Scientist: The target is zinc D-Ala-D-Ala carboxypeptidase, or possibly one domain of it: MNTAHFKEKEFACKCCGETKPNSELMAVLQLVRLHFNKPVVITSSYRCQKHNKAVGGASKSKHLEGIAADIQVKDIEPMEVYHLLDSIFPNHYGIGSYKTFTHIDVRPTKARW

The starting design is an 86-residue minibinder: QDRREEFQELIQEFDQIIDKLAEINGNPKLRKRATKLLIGMIKLIPRVIDNRDDDDDDEDLKKEVEKMKEELRELKEDVKEAARSR

A model of the two together, with the target as the first chain:
């Protein structure tokens, strides 16, 4: 499934090319794109078991489920993206801020880091 | 089931509005309306996808979906008008 700003292959595992498209995740990323009006780069999304281990990902990472994306927004700090998502979705989703990217996953429960 | 497909179609239609807003350049009032509507649509996804078919009164969900369809229709028209009038 493609959107105006995101193609399905941008969510593919970098190791094997497999995708697990998720419309809720894509809608959240469209919101980020619309809010900042800046390019959004997906640095990592679906990760197969092999690739998740290779990058040091947790054994229960939401990237394995295809519901997570690590993103960078051009000229916007990862913490600013974090605060936007946290303010809009205060009671669910997993949101984490890292040095160079923001993690967002569409889990039904709340997680922050 | 019909609500899930309809809702997914609304999200895809919204995508077209995002493209048009990027082309218009510099209409912050329309952009804020689009952002608010998308936030509302995303917040409804759990109710639509979670199979909350056993909700005692499905009427509240139907009203919210219909309100969003109407707001989307109005937004599409206002974006088209802004593109013609600037």
């Amino acid at each position: 499934m493609n959107t105006a700003h995101f193609k399905e292959k941008e969510f593919a595992c970098k190791c094997c090319g497999e995708t697990k498209p998720n419309s809720e995740l894509m809608a959240v990323l469209q919101l980020v794109r619309l809010h900042f009006n800046k390019p959004v780069v997906i640095t990592s999304s679906y990760r197969c078991q092999k690739h998740n281990k290779a990058v040091g990902g947790a054994s229960k990472s939401k990237h394995l489920e295809g519901i997570a994306a690590d993103i960078q927004v051009k000229d916007i700090e990862p913490m600013e993206v974090y605060h936007l998502l946290d303010s809009i979705f205060p009671n669910h989703y997993g949101i984490g801020s890292y040095k160079t990217f923001t993690h967002i996953d569409v889990r039904p429960t709340k997680a922050r880091w | 089931q019909d609500r899930r497909e309809e809702f997914q179609e609304l999200i895809q239609e919204f995508d077209q509005i995002i493209d048009k807003l990027a082309e218009i350049n510099g209409n912050p009032k329309l952009r804020k309306r689009a952002t608010k509507l998308l936030i509302g649509m995303i917040k409804l996804i759990p109710r639509v996808i979670d199979n909350r078919d056993d909700d005692d009164d499905d009427e509240d969900l139907k009203k919210e979906v219909e309100k969003m369809k109407e707001e989307l229709r109005e937004l599409k028209e206002d974006v088209k008008e802004a593109a013609r009038s600037r």

How does it sit?

Colleague: Its first two helices lie against the target. On helix 1, binder Phe14 and Ile18 cover target Leu34, while binder Asp15 hydrogen-bonds to target Gln30 and the Ala4 backbone. On helix 2, binder Leu38, Ile39 and Ile42 meet a hydrophobic patch around target Leu31, Ile88 and Phe89. All structures and binding effects here are computed, not measured, and may be mistaken.

Scientist: Each step changes the binder and is compared with the parent sequence, the best so far. What about p.Phe14Tyr with p.Asp15Gln?

Colleague: Predicted binding is far weaker. The variant cannot be placed reliably, so its contacts are unknown. Both substitutions disturb helix 1 contacts, and either could be responsible.

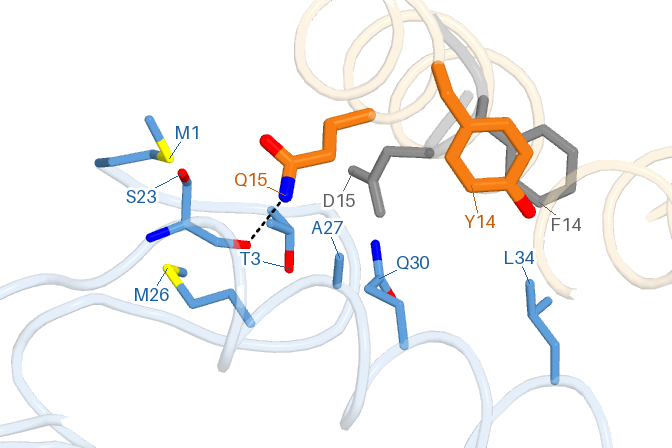
Binder p.Phe14Tyr and p.Asp15Gln near target Thr3, Gln30 and Leu34, with old side chains gray, new ones orange and target residues blue. Only one of the repeated predictions is pictured each time, with dashes for its possible hydrogen bonds; the description keeps to bonds found in a majority of the models.

Scientist: And p.Leu44Ile with p.Asp55Pro?

Colleague: That scores level with the parent sequence. Neither position, in helices 2 and 3 respectively, makes lasting contact with the target before or after.

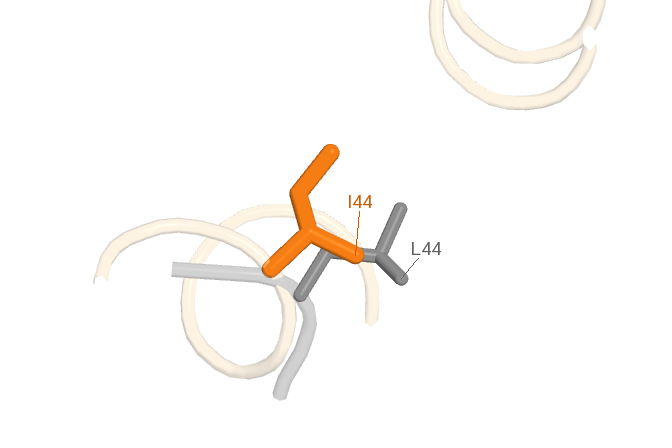
Binder p.Leu44Ile, with no target residue close enough to draw.

Scientist: What do p.Asp15His and p.Asp19Gln do?

Colleague: They are predicted to impair binding. Binder Asp15 supplies hydrogen bonds in the parent sequence, and Asp19 just grazes target Ala4 and His5. The variant's placement is too uncertain to show what replaces those contacts.

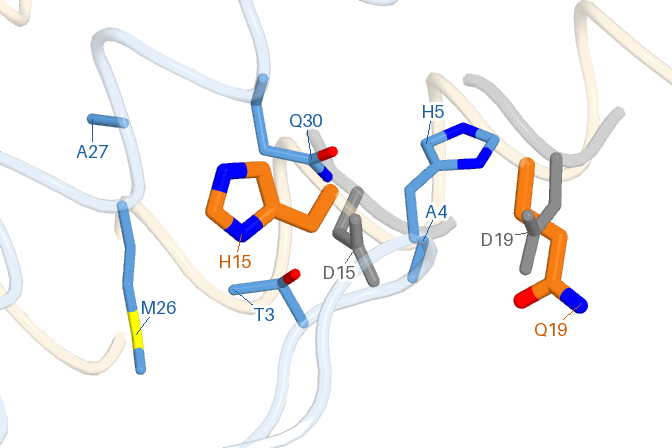
Binder p.Asp15His and p.Asp19Gln near target Thr3, Ala4, His5 and Gln30.

Scientist: How about p.Asp15Met with p.Leu38Phe?

Colleague: The calculation strongly disfavors them, and no dependable arrangement emerges. Methionine cannot reproduce aspartate's hydrogen bonds, and a ring may crowd the spot where binder Leu38 meets target Gln30 and Leu31, but both are guesses.

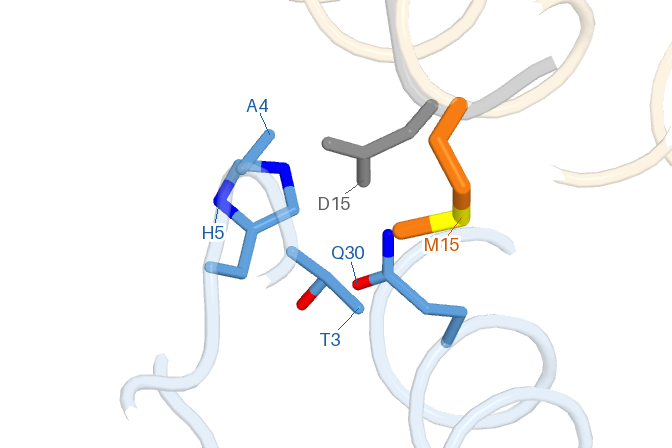
Binder p.Asp15Met, laid onto the earlier design's pose, near target Thr3, Ala4, His5 and Gln30.

Scientist: Take p.Ile45Asn with p.Pro46Leu.

Colleague: Predicted binding is stronger, and this becomes the parent sequence. Binder Asn45 gives up most of isoleucine's contact with target Glu24. But where proline had no steady partner, binder Leu46 nestles against target Phe89, His92 and Tyr93. Binder Asp50 also gains a hydrogen bond to target His92, and binder Arg31 to the target Leu34 backbone. Leucine suits both an aromatic surface and a helix, so it plausibly helps, though the substitutions are not separated.

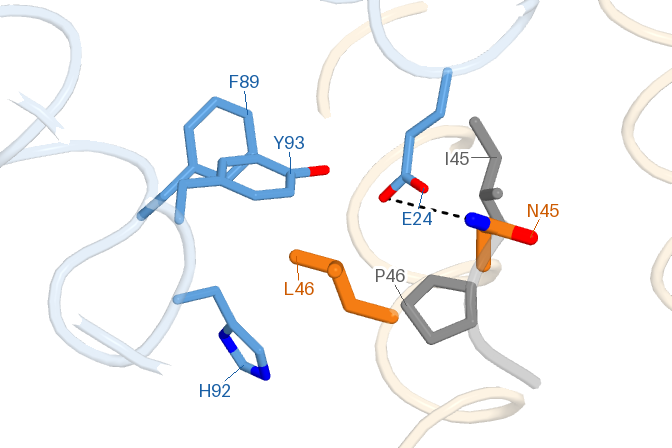
Binder p.Ile45Asn and p.Pro46Leu with target Glu24, Phe89, His92 and Tyr93.

Scientist: What follows from p.Ile39Val and p.Leu46Glu?

Colleague: The pair scores below the parent sequence. Binder Val39 still reaches target Leu31 and Ile88. Binder Glu46 hydrogen-bonds to target His92, but leaves Phe89 and Tyr93 and brings negative charge near target Glu24. The bond from binder Asp50 also disappears. Lost nonpolar contact and repulsion are likely costs.

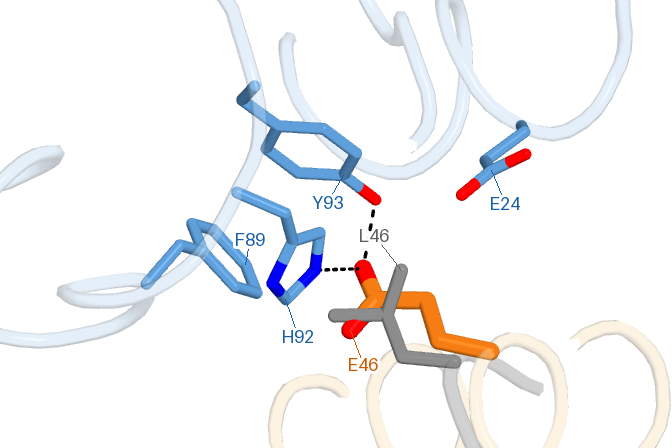
Binder p.Leu46Glu with target Glu24, Phe89, His92 and Tyr93.

Scientist: And p.Ile18Glu with p.Leu38Arg?

Colleague: They are predicted to impair binding. Binder Glu18 gains a hydrogen bond to target Gln30 but loses Ala4 and His5, while binder Arg38 keeps target Leu31 and trades Gln30 for Ala27. Binder Phe14 also slips off target Leu34. Charges probably fit poorly on this largely nonpolar face.

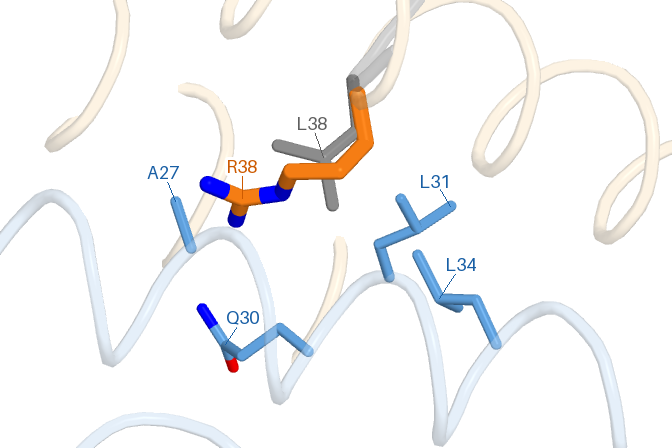
Binder p.Leu38Arg with target Ala27, Gln30, Leu31 and Leu34.

Scientist: What about p.Gln8Ser with p.Lys43Leu?

Colleague: Predicted binding is essentially unchanged. Binder position 8 skims target Ser23 either way. Binder Leu43 exchanges lysine's contact and backbone hydrogen bond at target Ile88 for contact with Phe89, so that bond seems dispensable.

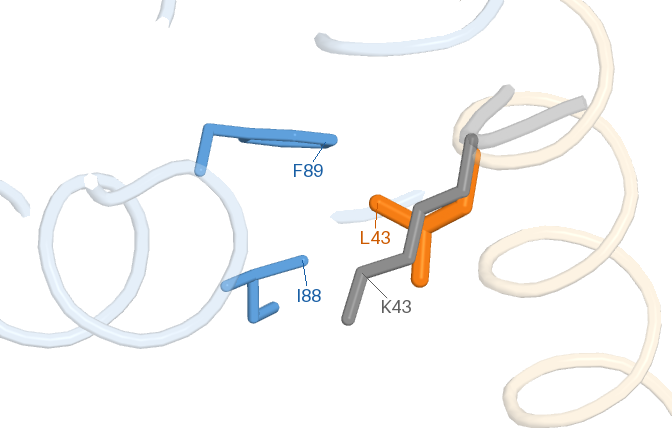
Binder p.Lys43Leu beside target Ile88 and Phe89.

Scientist: Consider p.Phe7Tyr with p.Asp15Phe.

Colleague: This pair is predicted to improve binding and is carried forward. Binder position 7 stays marginal, with tyrosine only brushing target Ala27. Binder Phe15 gives up the hydrogen bond to target Gln30 but spreads across Thr3, Met26, Ala27 and Gln30, and binder Asp19 now bonds to the target Ala4 backbone. The ring's broad coverage is the likelier explanation, though it is not tested alone.

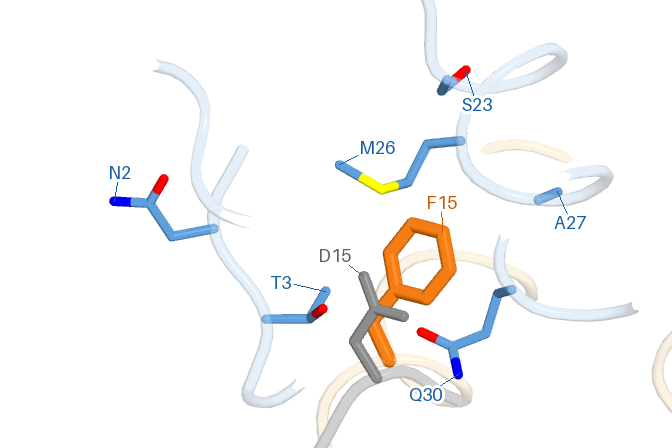
Binder p.Asp15Phe with target Thr3, Met26, Ala27 and Gln30.

Scientist: How do p.Asp19Gly and p.Lys43His fare?

Colleague: Predicted binding is weaker. Binder His43 keeps the backbone bond to target Ile88 and leans toward Phe89. Binder Gly19 loses the bond to target Ala4, and glycine tends to loosen a helix, so it is the stronger suspect.

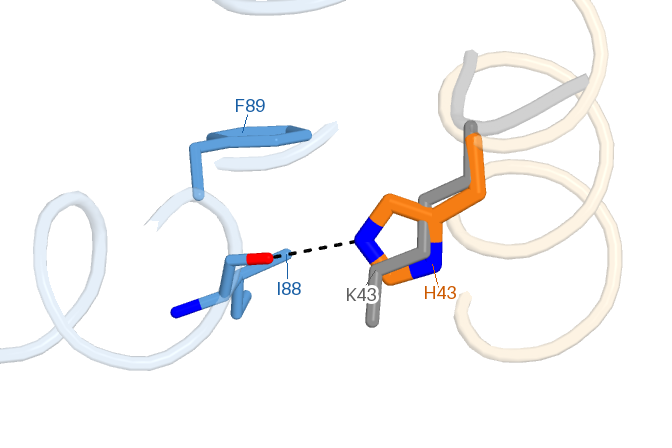
Binder p.Lys43His beside target Ile88 and Phe89.

Scientist: And p.Lys43His with p.Arg31Leu instead?

Colleague: That scores about the same as the parent sequence. Binder Leu31 still touches target Leu34 and Asn37, without arginine's backbone hydrogen bond, and binder His43 behaves as before. Histidine appears tolerated, which points further to glycine in the previous step.

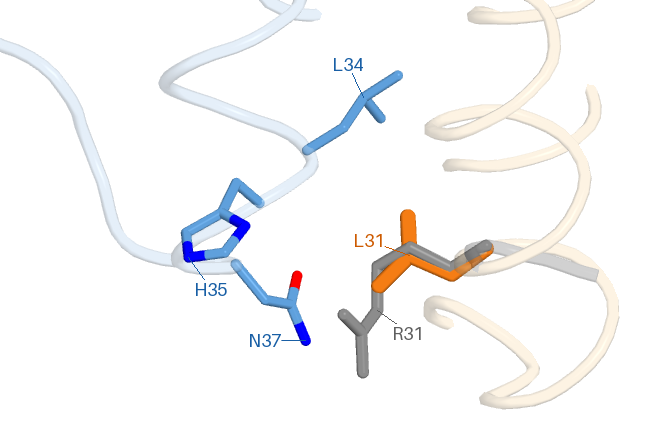
Binder p.Arg31Leu near target Leu34, His35 and Asn37.

Scientist: Then p.Arg31Leu with p.Asp19Glu?

Colleague: The calculation disfavors it. Binder Leu31 repeats its contacts, while binder Glu19 rests against target Ala4 without the hydrogen bond. The charge is unchanged, so aspartate's shorter reach probably matters.

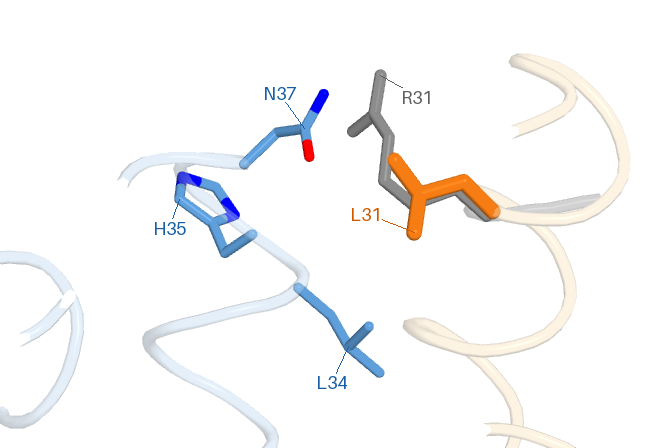
Binder p.Arg31Leu with target Leu34, His35 and Asn37.

Scientist: What happens with p.Phe15His and p.Asp19Leu?

Colleague: They score below the parent sequence. Binder His15 keeps only target Thr3, losing Met26, Ala27 and Gln30. Binder Leu19 touches target Ala4, but its side chain cannot hydrogen-bond. Either loss could contribute.

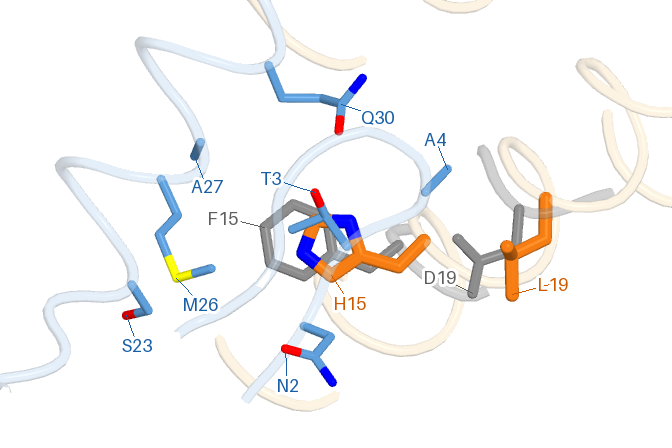
Binder p.Phe15His and p.Asp19Leu near target Thr3, Ala4, Met26, Ala27 and Gln30.

Scientist: And p.Asp19Ile with p.Ile39Phe?

Colleague: Predicted binding is much weaker, with no trustworthy placement. Isoleucine cannot make binder Asp19's hydrogen bond, and phenylalanine may be too bulky where binder Ile39 meets target Leu31 and Ile88. Neither idea can be checked here.

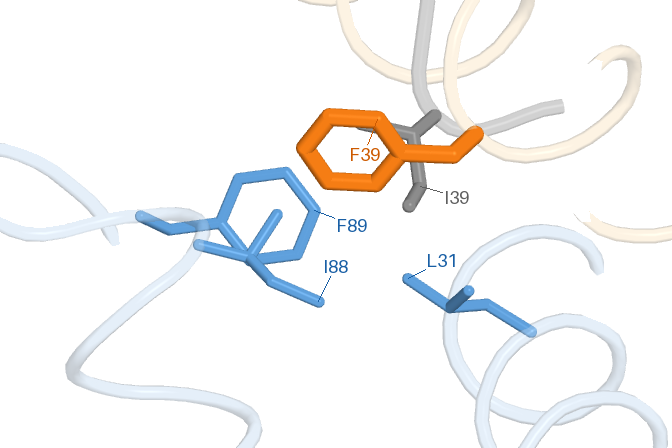
Binder p.Ile39Phe, laid onto the earlier design's pose, near target Leu31, Ile88 and Phe89.

Scientist: How about p.Phe15Tyr with p.Ala34Gly?

Colleague: They are predicted to impair binding. Binder Tyr15 reaches target Met1, keeps Thr3 and Met26, and hydrogen-bonds to the Ser23 and Ala27 backbones, but leaves Gln30. Binder Gly34 loses alanine's faint touch on target Leu34. The new bonds may not repay burying a hydroxyl, or glycine may destabilize helix 2.

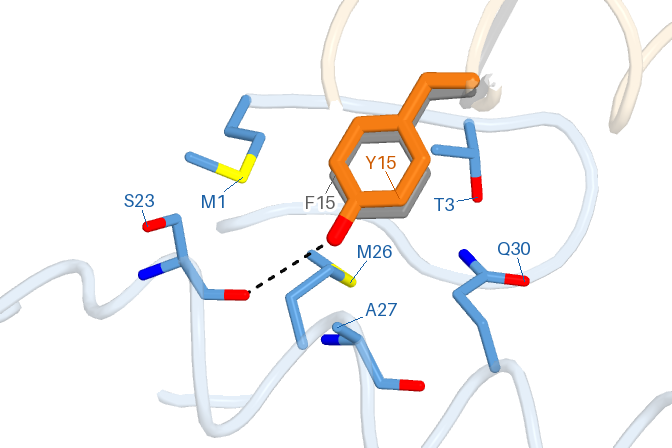
Binder p.Phe15Tyr with target Met1, Thr3, Ser23, Met26, Ala27 and Gln30.

Scientist: Take p.Arg3Leu with p.Arg31Asp.

Colleague: The calculation favors this pair, making it the parent sequence. Binder position 3 stays clear of the target, and binder Asp31 abandons arginine's contacts with target Leu34 and Asn37. The contacts do not explain the gain.

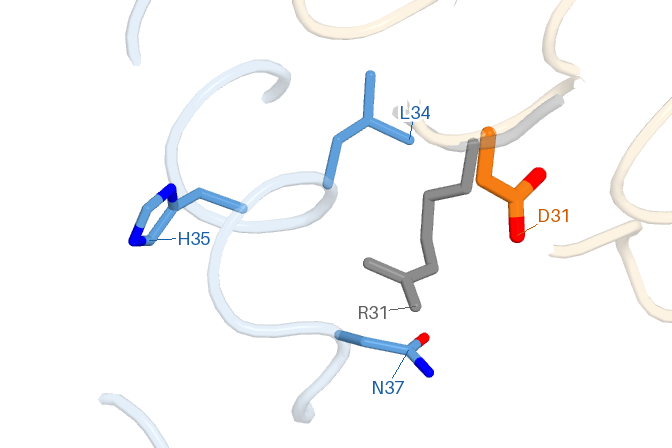
Binder p.Arg31Asp near target Leu34, His35 and Asn37.

Scientist: What about p.Phe14Tyr with p.Phe15Gln?

Colleague: Predicted binding is weaker. Binder Tyr14 largely withdraws from target Leu34. Binder Gln15 keeps target Thr3 and hydrogen-bonds to Gln30, but loses Met1 and Met26. Again, a polar bond seems a poor exchange for nonpolar coverage.

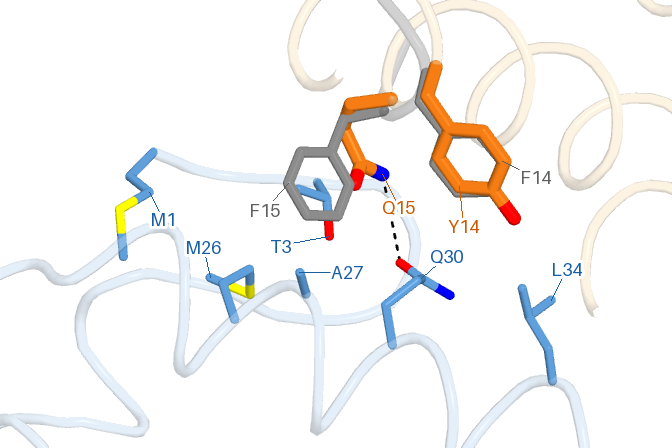
Binder p.Phe14Tyr and p.Phe15Gln near target Met1, Thr3, Met26, Gln30 and Leu34.

Scientist: And p.Ile11Phe with p.Gly26Asp?

Colleague: That scores below the parent sequence. Binder Phe11 keeps target Ala27 and adds Ser23, while binder position 26, in a loop, stays off the target. The contacts give no clear cause, though the loop may need glycine's flexibility.

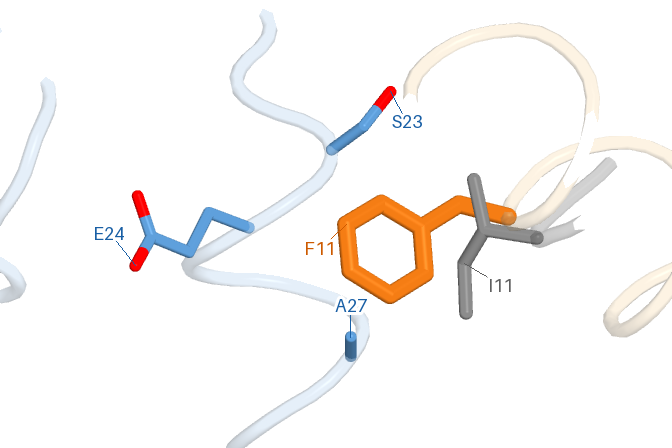
Binder p.Ile11Phe with target Ser23, Glu24 and Ala27.

Scientist: What do p.Gln12His and p.Ile49Arg do?

Colleague: Predicted binding hardly changes, so the parent sequence stays. Binder His12 loses glutamine's contact with target Met1, while binder Arg49 forms a salt bridge with target Glu24, which isoleucine only grazed. The effects may cancel, or both may be small.

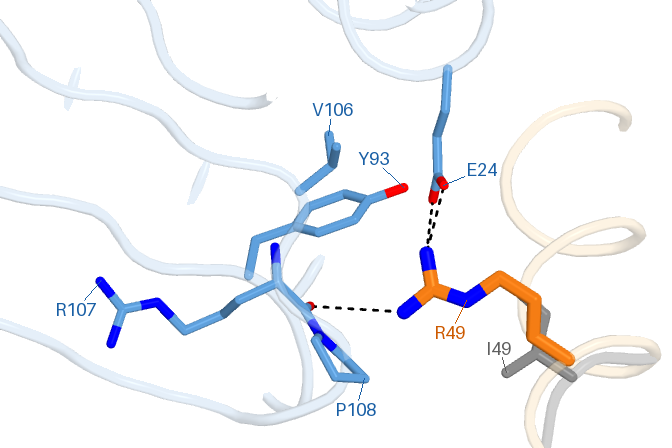
Binder p.Ile49Arg near target Glu24, Tyr93 and Arg107.

Scientist: Which design is best overall?

Colleague: The one combining p.Ile45Asn, p.Pro46Leu, p.Phe7Tyr, p.Asp15Phe, p.Arg3Leu and p.Arg31Asp. It scores far above the start, with a confidently modelled interface.

Its sequence is: QDLREEYQELIQEFFQIIDKLAEINGNPKLDKRATKLLIGMIKLNLRVIDNRDDDDDDEDLKKEVEKMKEELRELKEDVKEAARSR

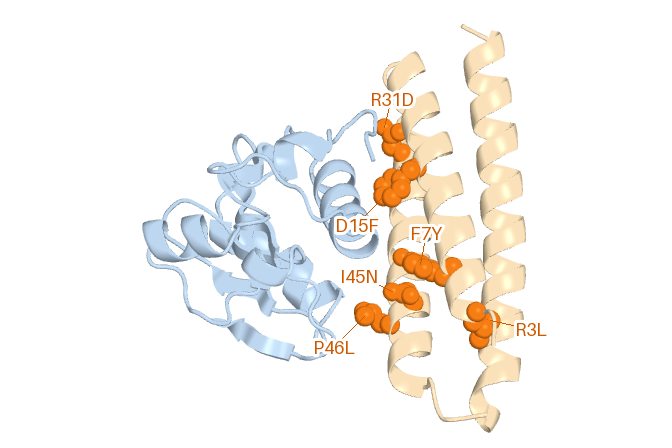
The whole final complex, with the target pale blue, the binder pale orange and side chains that differ from the start as orange spheres.

Scientist: So what does this target want from a binder?

Colleague: The predictions favor a nonpolar face across two helices, with hydrogen bonds at its edges. On helix 1, that means binder Phe15 over target Met1, Thr3, Met26 and Gln30, binder Ile11 against target Ala27, and binder Phe14 and Ile18 against target Leu34. Binder Asp19 is short enough to bond to the target Ala4 backbone.

On helix 2, they favor aliphatic side chains: binder Leu38, Ile39 and Ile42 around target Leu31, and binder Leu46 against target Phe89, His92 and Tyr93, with binder Asp50 bonding to that histidine. Binder positions 31 and 43 appear more forgiving.

They disfavor designs with charges at binder positions 18, 38 or 46, rings at 38 or 39, polar replacements for Phe14 or Phe15, or a replacement for Asp19. Since every substitution comes with a partner, these are patterns rather than isolated effects.